Q: The target is a thiol:disulfide interchange protein from Parashewanella: MIGSASAADYIKGKDYIEVTGIPELQQPIVREFFSYNCPHCYNEDSTMNKMAELLQGDVTFTRTPVGAGRSSWILAQEAFFVAKKIKIYKQVHSKIFHRIHEEGGPFTTSGQLKTFFMKQGVTAEQFDKAYNSSDKQAVLSNYETKVQLAEIRGVPSLLINGKYEVNPGNRSAQELAGLVRYLSNIK

The starting minibinder has 69 residues: EIKIFDKIKKLSPKEAVKLYISSKKKLPKKVMDELFGKNGSKSPTDFFRELLKNNEELLKFLQADSFSD

Backbone model:
């Protein structure tokens, strides 16, 4: 049997669903909805990173952190925001997961966030400037808006071209990349 | 009274997102009717999606990870 993705072995309703979703500015794109507090997100993060590598040049990979109205999850969103704002996201992404799941549990105060970032070489002034920046609440609102538009019910979730939603399950990075490429090429 | 719909198209991206997020909470019926049509014919989410399709500035705002100086 020819095992190419052209055989369309993927089943709507089983491997993915279609949602009205988000009009994505850049396509093709896959957006992971996640939280640093989510144990499954932690366990699958290396798989998501490998999937993104396999897709490089073909499909843009990006992430949106979910708060779900939980204070510790919102603090995790703020960690994501600060990392992006001061442009060290790639250096600290895995370390935030590790800090939460292997070292001290969820962040419960902004002071704990500050301590974490200072251990990464961020000065207190750099942290305070980012954390207290005037755009933080707007960016956090944008995370929530994307979650609402995508009708996210759980994490981790993938949204391809803003309209095809996938539960990654226990798929390998290769399996996810194949499914994402397939979905990204649907008109 | 000018229709709220026309005023919403003139909102800054920040104001539009704030309005959408607050619309997911219960609002007075008059406000909901003006924003989303009488008898609930248009949901807040569908309205916001339509706004995004025709407003590239709002779409770029929504997808930004930060807003720099």
């Amino acid at each position: 049997m020819i095992g190419s993705a052209s055989a369309a072995d993927y089943i709507k309703g089983k491997d993915y669903i279609e949602v009205t979703g988000i009009p994505e500015l850049q396509q093709p794109i896959v957006r992971e909805f996640f939280s640093y507090n989510c144990p499954h997100c932690y366990n699958e993060d290396s798989t998501m990173n490998k999937m993104a590598e396999l897709l490089q040049g073909d499909v843009t990979f990006t992430r949106t952190p979910v708060g779900a109205g939980r204070s510790s999850w919102i603090l995790a969103q703020e960690a994501f925001f600060v990392a992006k704002k001061i442009k060290i996201y790639k250096q600290v992404h895995s370390k935030i997961f590790h800090r939460i799941h292997e070292e001290g549990g969820p962040f419960t105060t902004s002071g704990q966030l500050k301590t974490f970032f200072m251990k990464q070489g961020v000065t207190a002034e750099q942290f305070d400037k980012a954390y207290n920046s005037s755009d933080k609440q707007a960016v956090l609102s944008n995370y929530e808006t994307k979650v609402q538009l995508a009708e996210i019910r759980g994490v981790p979730s993938l949204l391809i071209n803003g309209k095809y939603e996938v539960n990654p399950g226990n798929r390998s990075a290769q399996e996810l990349a194949g499914l994402v490429r397939y979905l990204s090429n649907i008109k | 009274e000018i229709k709220i719909f026309d005023k919403i198209k003139k909102l800054s991206p920040k104001e539009a997102v704030k309005l959408y997020i607050s619309s997911k909470k219960k609002l007075p019926k008059k406000v909901m009717d003006e924003l989303f049509g009488k008898n609930g014919s248009k949901s807040p989410t569908d309205f916001f999606r339509e706004l995004l399709k025709n407003n590239e500035e709002l779409l770029k705002f929504l997808q930004a990870d930060s807003f720099s100086d």

Where do they meet?

A: All structures and outcomes here are computed predictions about the interface, not measurements. Binder Phe48 and Leu62 rest on the target helix carrying Asn142, Thr145, Lys146 and Leu149. Binder Arg49, Leu52, Leu59 and Gln63 line the target loop from Thr20 to Leu25.

Q: I need predicted binding at least as good as the parent sequence, the best so far. Does leucine in place of Lys24, threonine in place of Phe61 and serine in place of Leu62 clear that bar?

A: No, it falls far short, with no reliable pose. Phe61 and Leu62 originally pack against the target helix, so shrinking them may cost, but no edit is isolated.

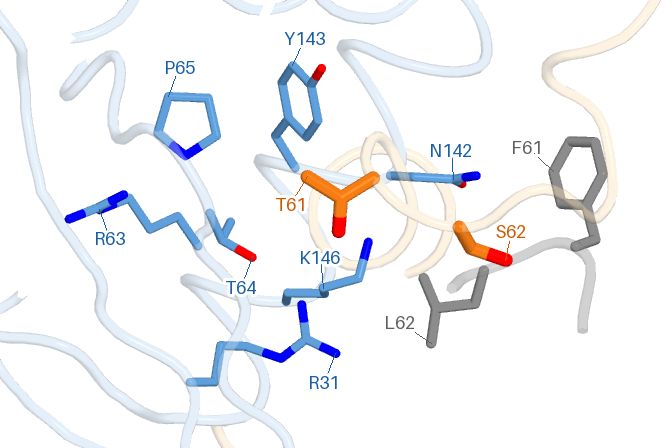
Serine and threonine in place of Leu62 and Phe61, overlaid on the parent pose (old gray, new orange), near target Asn142 and Lys146 (blue). Only one of the repeated predictions is pictured each time, with dashes for its possible hydrogen bonds; the text goes by what most predictions agree on, which may be fewer bonds.

Q: Does glutamate in place of Gln63 leave predicted affinity intact?

A: No, it drops sharply. Gln63 hydrogen-bonds to target Pro23 and Glu24. Glutamate might repel Glu24, though its placement is uncertain.

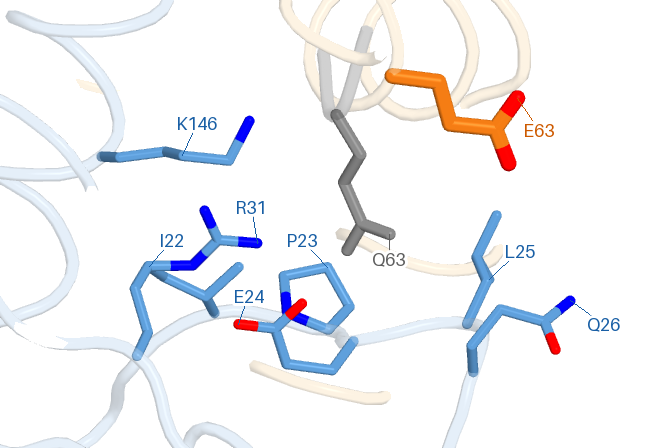
Glutamate in place of Gln63, near target Pro23 and Glu24.

Q: Is the design worse with leucine in place of Lys24 and tyrosine in place of Arg49?

A: Yes, it is predicted to bind worse. Lys24 only grazes the target, whereas Arg49 hydrogen-bonds to the target backbone at Gly21 and Leu149. Losing that bridge is plausible, but no dependable pose emerges.

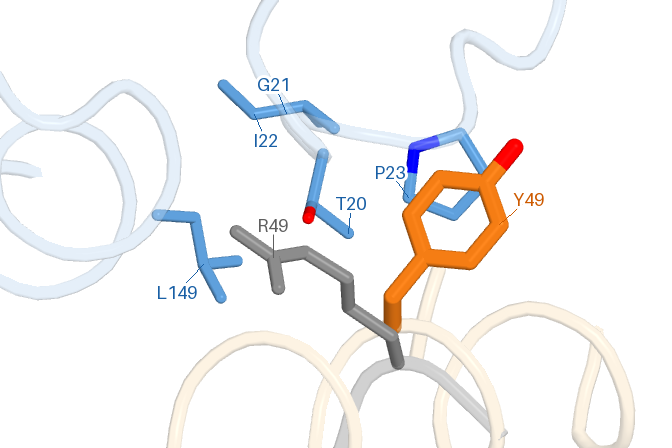
Tyrosine in place of Arg49, near target Gly21 and Leu149.

Q: Does threonine in place of Arg49, with phenylalanine in place of Leu59, clear the bar?

A: No, the prediction falls short, and the pose is uncertain. Threonine seems too short for arginine's bridge, while phenylalanine may disturb Leu59's fit against target Pro23 and Leu25.

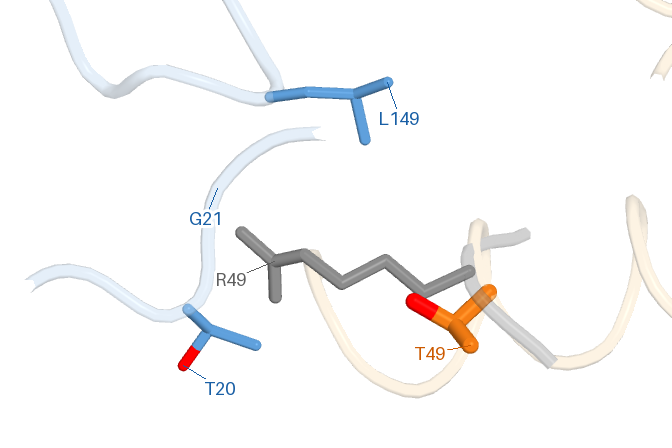
Threonine in place of Arg49, overlaid on the parent pose, near target Gly21 and Leu149.

Q: Does predicted affinity survive valine in place of Phe48 and phenylalanine in place of Leu59?

A: No, it drops, again without a trustworthy pose. Phe48 covers target Thr145 and Leu149, which valine may not reach, though either edit could be responsible.

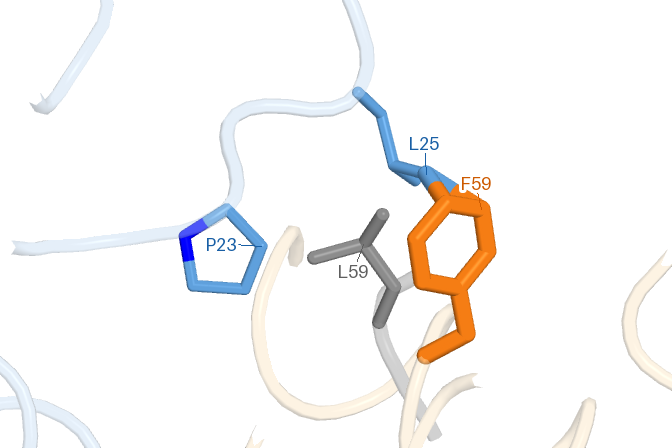
Phenylalanine in place of Leu59, near target Pro23 and Leu25.

Q: Is leucine in place of Phe61 worse than the parent sequence?

A: Yes, modelled binding is worse. Phe61 lies against target Asn142 and hydrogen-bonds to it through its own backbone. The ring may steady that arrangement; leucine's placement is unresolved.

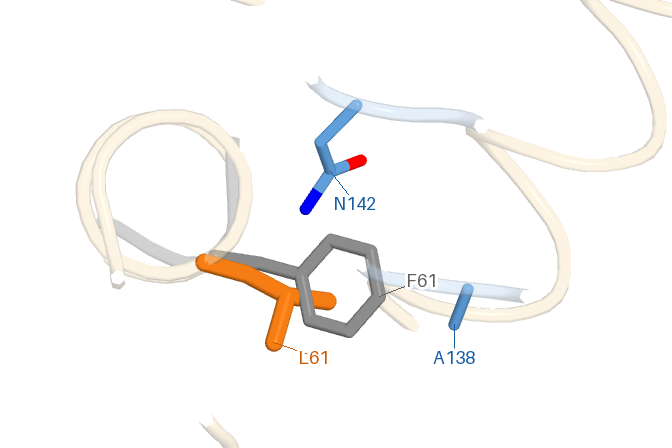
Leucine in place of Phe61, near target Ala138 and Asn142.

Q: Do valine in place of Ile4, methionine in place of Leu62 and aspartate in place of Ser66 meet the bar?

A: Yes, the prediction surpasses it, and all three carry forward. Where Ser66 made glancing contact, Asp66 forms salt bridges with target Arg31 and Lys146, despite nearby Glu24. Met62 keeps the backbone bond to target Lys146 and packs against Thr145 and Leu149. Val4 makes no lasting contact. Charge pairing may help, but the credit cannot be divided.

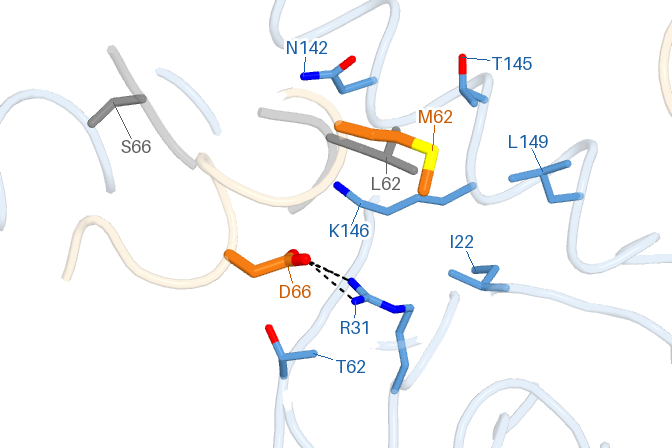
Methionine and aspartate in place of Leu62 and Ser66, near target Arg31, Lys146 and Leu149.

Q: Do methionine in place of Lys24 and aspartate in place of Leu27 preserve predicted affinity?

A: It actually increases, and both stay. The pose shifts: position 24 moves from target Gln148 to Ser141, while position 27 still has no steady partner. Binder Pro28 and Met32 gain packing on the target helix as Val17 and Tyr20 lose it, so the benefit may come from reseating.

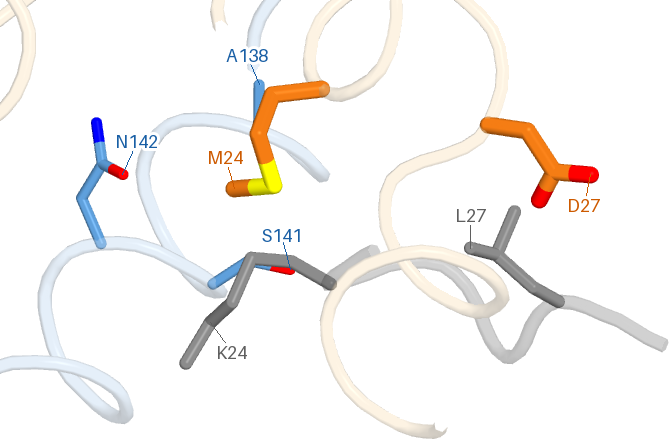
Methionine and aspartate in place of Lys24 and Leu27, with the old binder overlaid on the new pose and target Ser141 shown.

Q: Is the design worse with serine in place of Met62 and aspartate in place of Phe67?

A: No, predicted binding is about the same, and the parent sequence stays. Ser62 loses methionine's packing but retains the backbone bond to target Lys146. Asp67 gains a hydrogen bond to target Gln26, perhaps compensating.

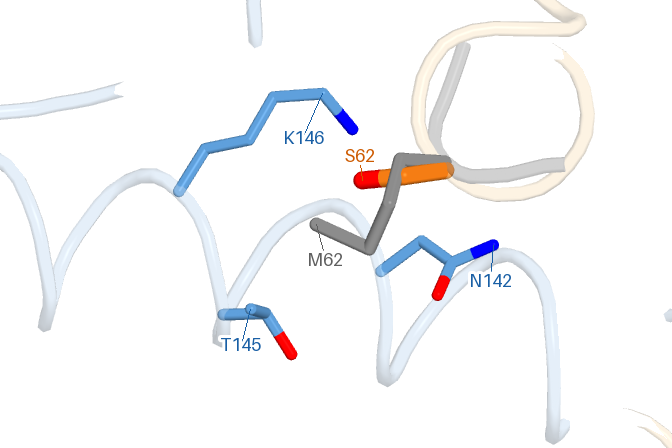
Serine in place of Met62, near target Thr145 and Lys146.

Q: Does leucine in place of Phe61, with asparagine in place of Asp66, clear the bar?

A: No, the prediction falls far short. Leu61 loses the backbone bond to target Asn142. Asp66 has no steady partner in this parent sequence, while Asn66 touches target Lys85. Leucine's earlier result makes it a suspect.

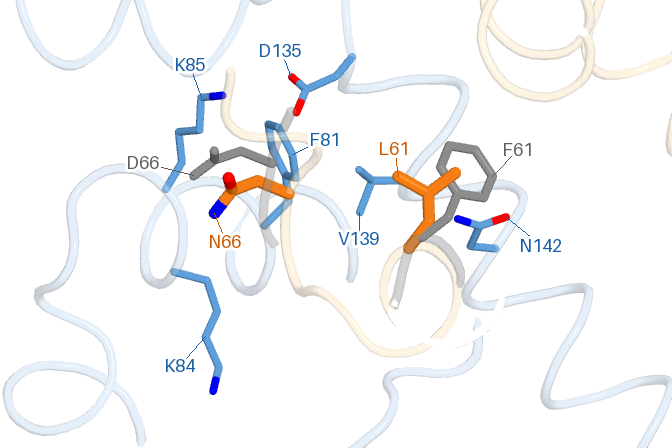
Leucine and asparagine in place of Phe61 and Asp66, near target Asn142 and Lys85.

Q: On this parent sequence, does glutamate in place of Gln63 leave predicted affinity intact?

A: It actually rises, and the edit is kept. Glu63 trades a hydrogen bond to target Glu24 for salt bridges with Arg31 and Lys146, apparently outweighing repulsion from Glu24. The intervening edits and shifted pose may explain why a once harmful edit now helps.

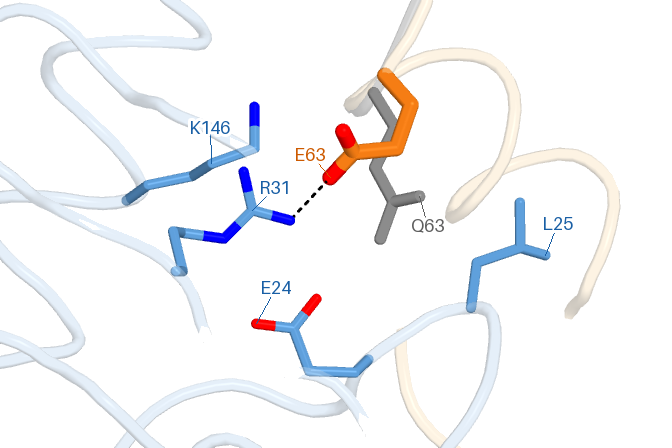
Glutamate in place of Gln63, near target Glu24, Arg31 and Lys146.

Q: Is the design worse with tyrosine in place of Phe61?

A: Yes, it is expected to bind worse. Tyr61 only brushes target Ala138 and Asn142, losing the backbone bond. An aromatic ring alone seems insufficient.

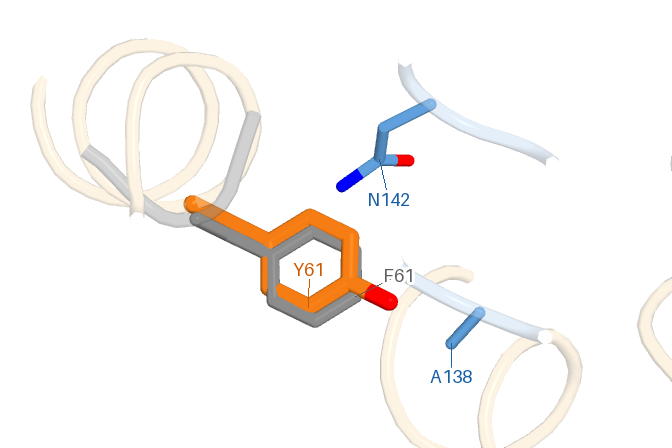
Tyrosine in place of Phe61, near target Ala138 and Asn142.

Q: Does valine in place of Leu52 meet the bar?

A: Yes, it roughly matches in the prediction, but is not adopted. Both side chains reach target Pro23, suggesting a smaller hydrophobic residue suffices.

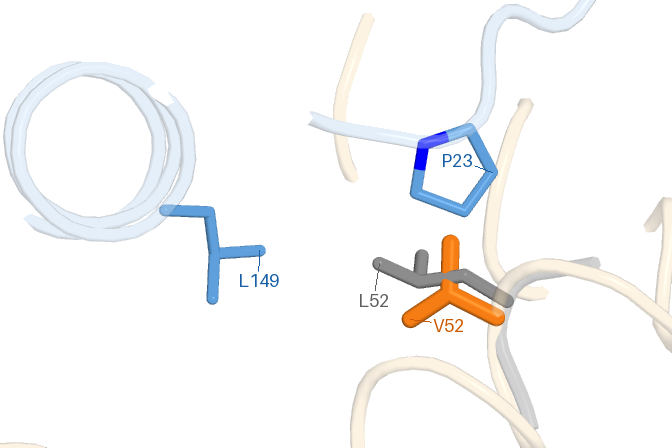
Valine in place of Leu52, near target Pro23.

Q: Does predicted affinity hold with lysine in place of Ile21, glutamine in place of Glu63 and serine in place of Asp66?

A: No, it drops steeply. Gln63 regains its bond to target Glu24 but loses the bridges to Arg31 and Lys146, probably part of the cost. Position 21 has no steady contact either way, and position 66 still touches target Lys85.

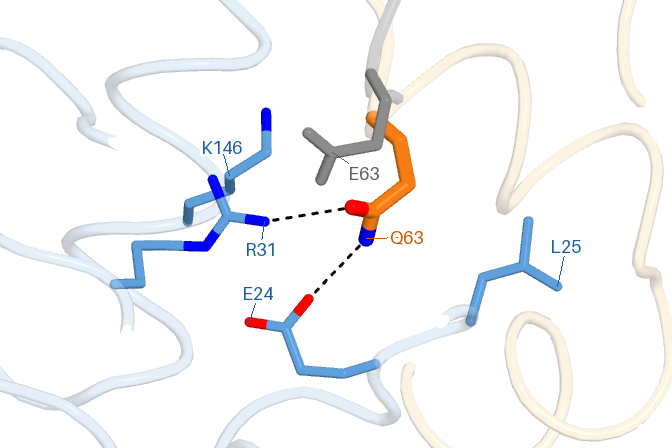
Glutamine in place of Glu63, near target Glu24, Arg31 and Lys146.

Q: Is the design worse with asparagine in place of Pro44?

A: No, it is predicted to bind better, and becomes the parent sequence. Neither residue steadily touches the target. Binder Met24 gains packing on target Ala138, but the contacts offer no clear explanation.

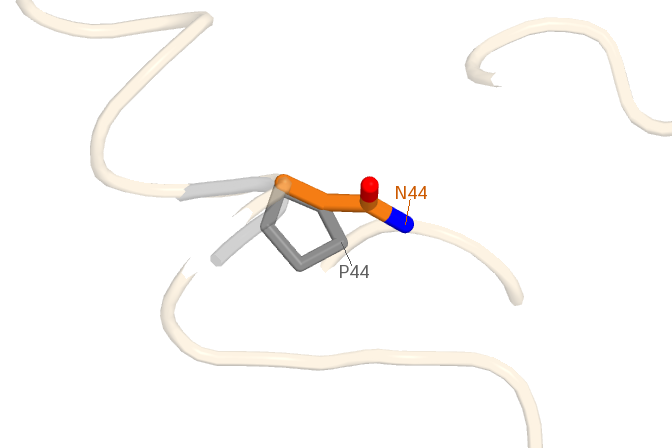
Asparagine in place of Pro44, with no target residue close enough to draw.

Q: Does phenylalanine in place of Met62 clear the bar?

A: Yes, predicted binding about matches, though methionine stays. The ring keeps the same contacts with target Asn142, Thr145 and Lys146, while binder Glu63 loses its bridge to that lysine.

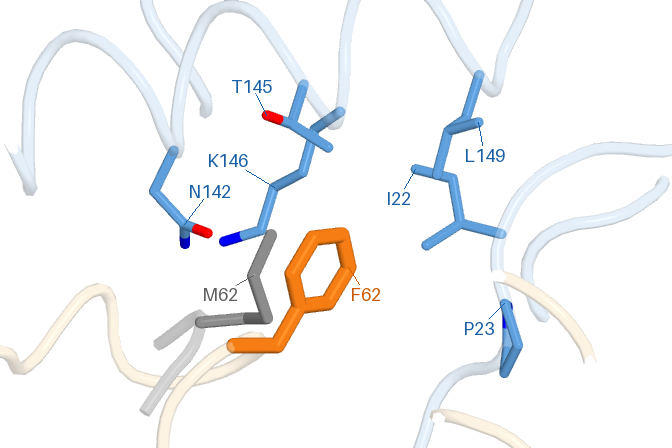
Phenylalanine in place of Met62, near target Asn142, Thr145 and Lys146.

Q: Does tyrosine in place of Leu59 leave predicted affinity intact?

A: Yes, it is essentially unchanged, and leucine stays. Tyrosine gives up target Pro23 but hydrogen-bonds to Glu24 and reaches Gln26, apparently an even trade.

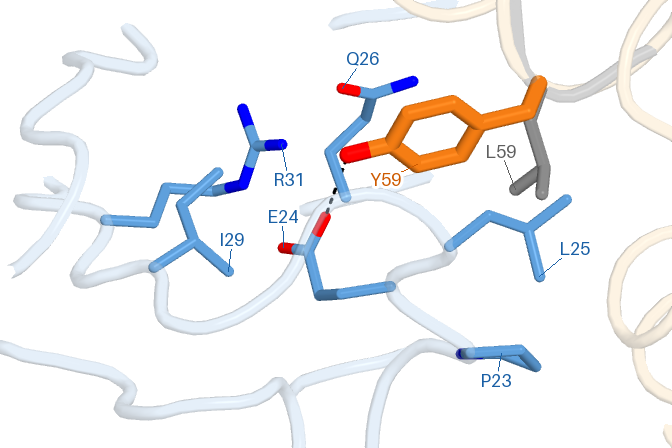
Tyrosine in place of Leu59, near target Pro23, Glu24 and Gln26.

Q: Which design is best overall?

A: The one carrying Val4, Met24, Asp27, Asn44, Met62, Glu63 and Asp66. Its interface is confidently modelled, and its predicted binding is far better than the start's: EIKVFDKIKKLSPKEAVKLYISSMKKDPKKVMDELFGKNGSKSNTDFFRELLKNNEELLKFMEADDFSD

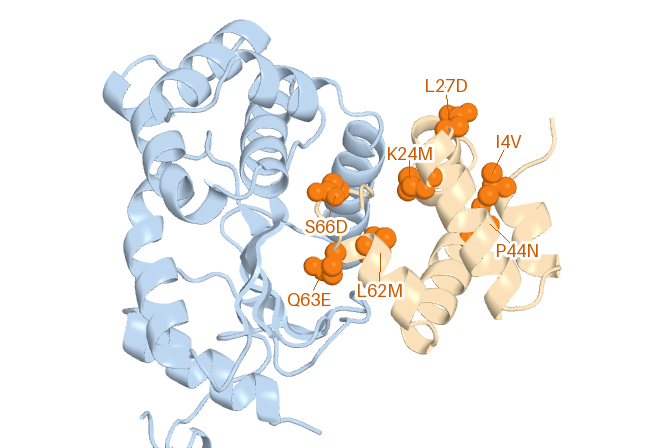
The final complex, target pale blue and binder pale orange, with edited side chains as orange spheres.

Q: What does this target want from a binder?

A: The predictions favor hydrophobic cover along the target helix from Gln137 to Leu149, supplied by binder Met24, Pro28, Met32, Phe36, Phe48 and Met62. Position 62 tolerates other side chains, with its backbone bond to target Lys146 persisting. Against the target loop, binder position 52 accepts leucine or valine, and 59 leucine or tyrosine.

They also favor an acidic side chain that reaches target Arg31 and Lys146, here Glu63, although its value depends on the surrounding design. Keep binder Phe61, whose backbone bonds to target Asn142, since every design replacing it fares worse. Avoid removing binder Arg49 or shrinking Phe48 too, though that evidence comes only from combined edits.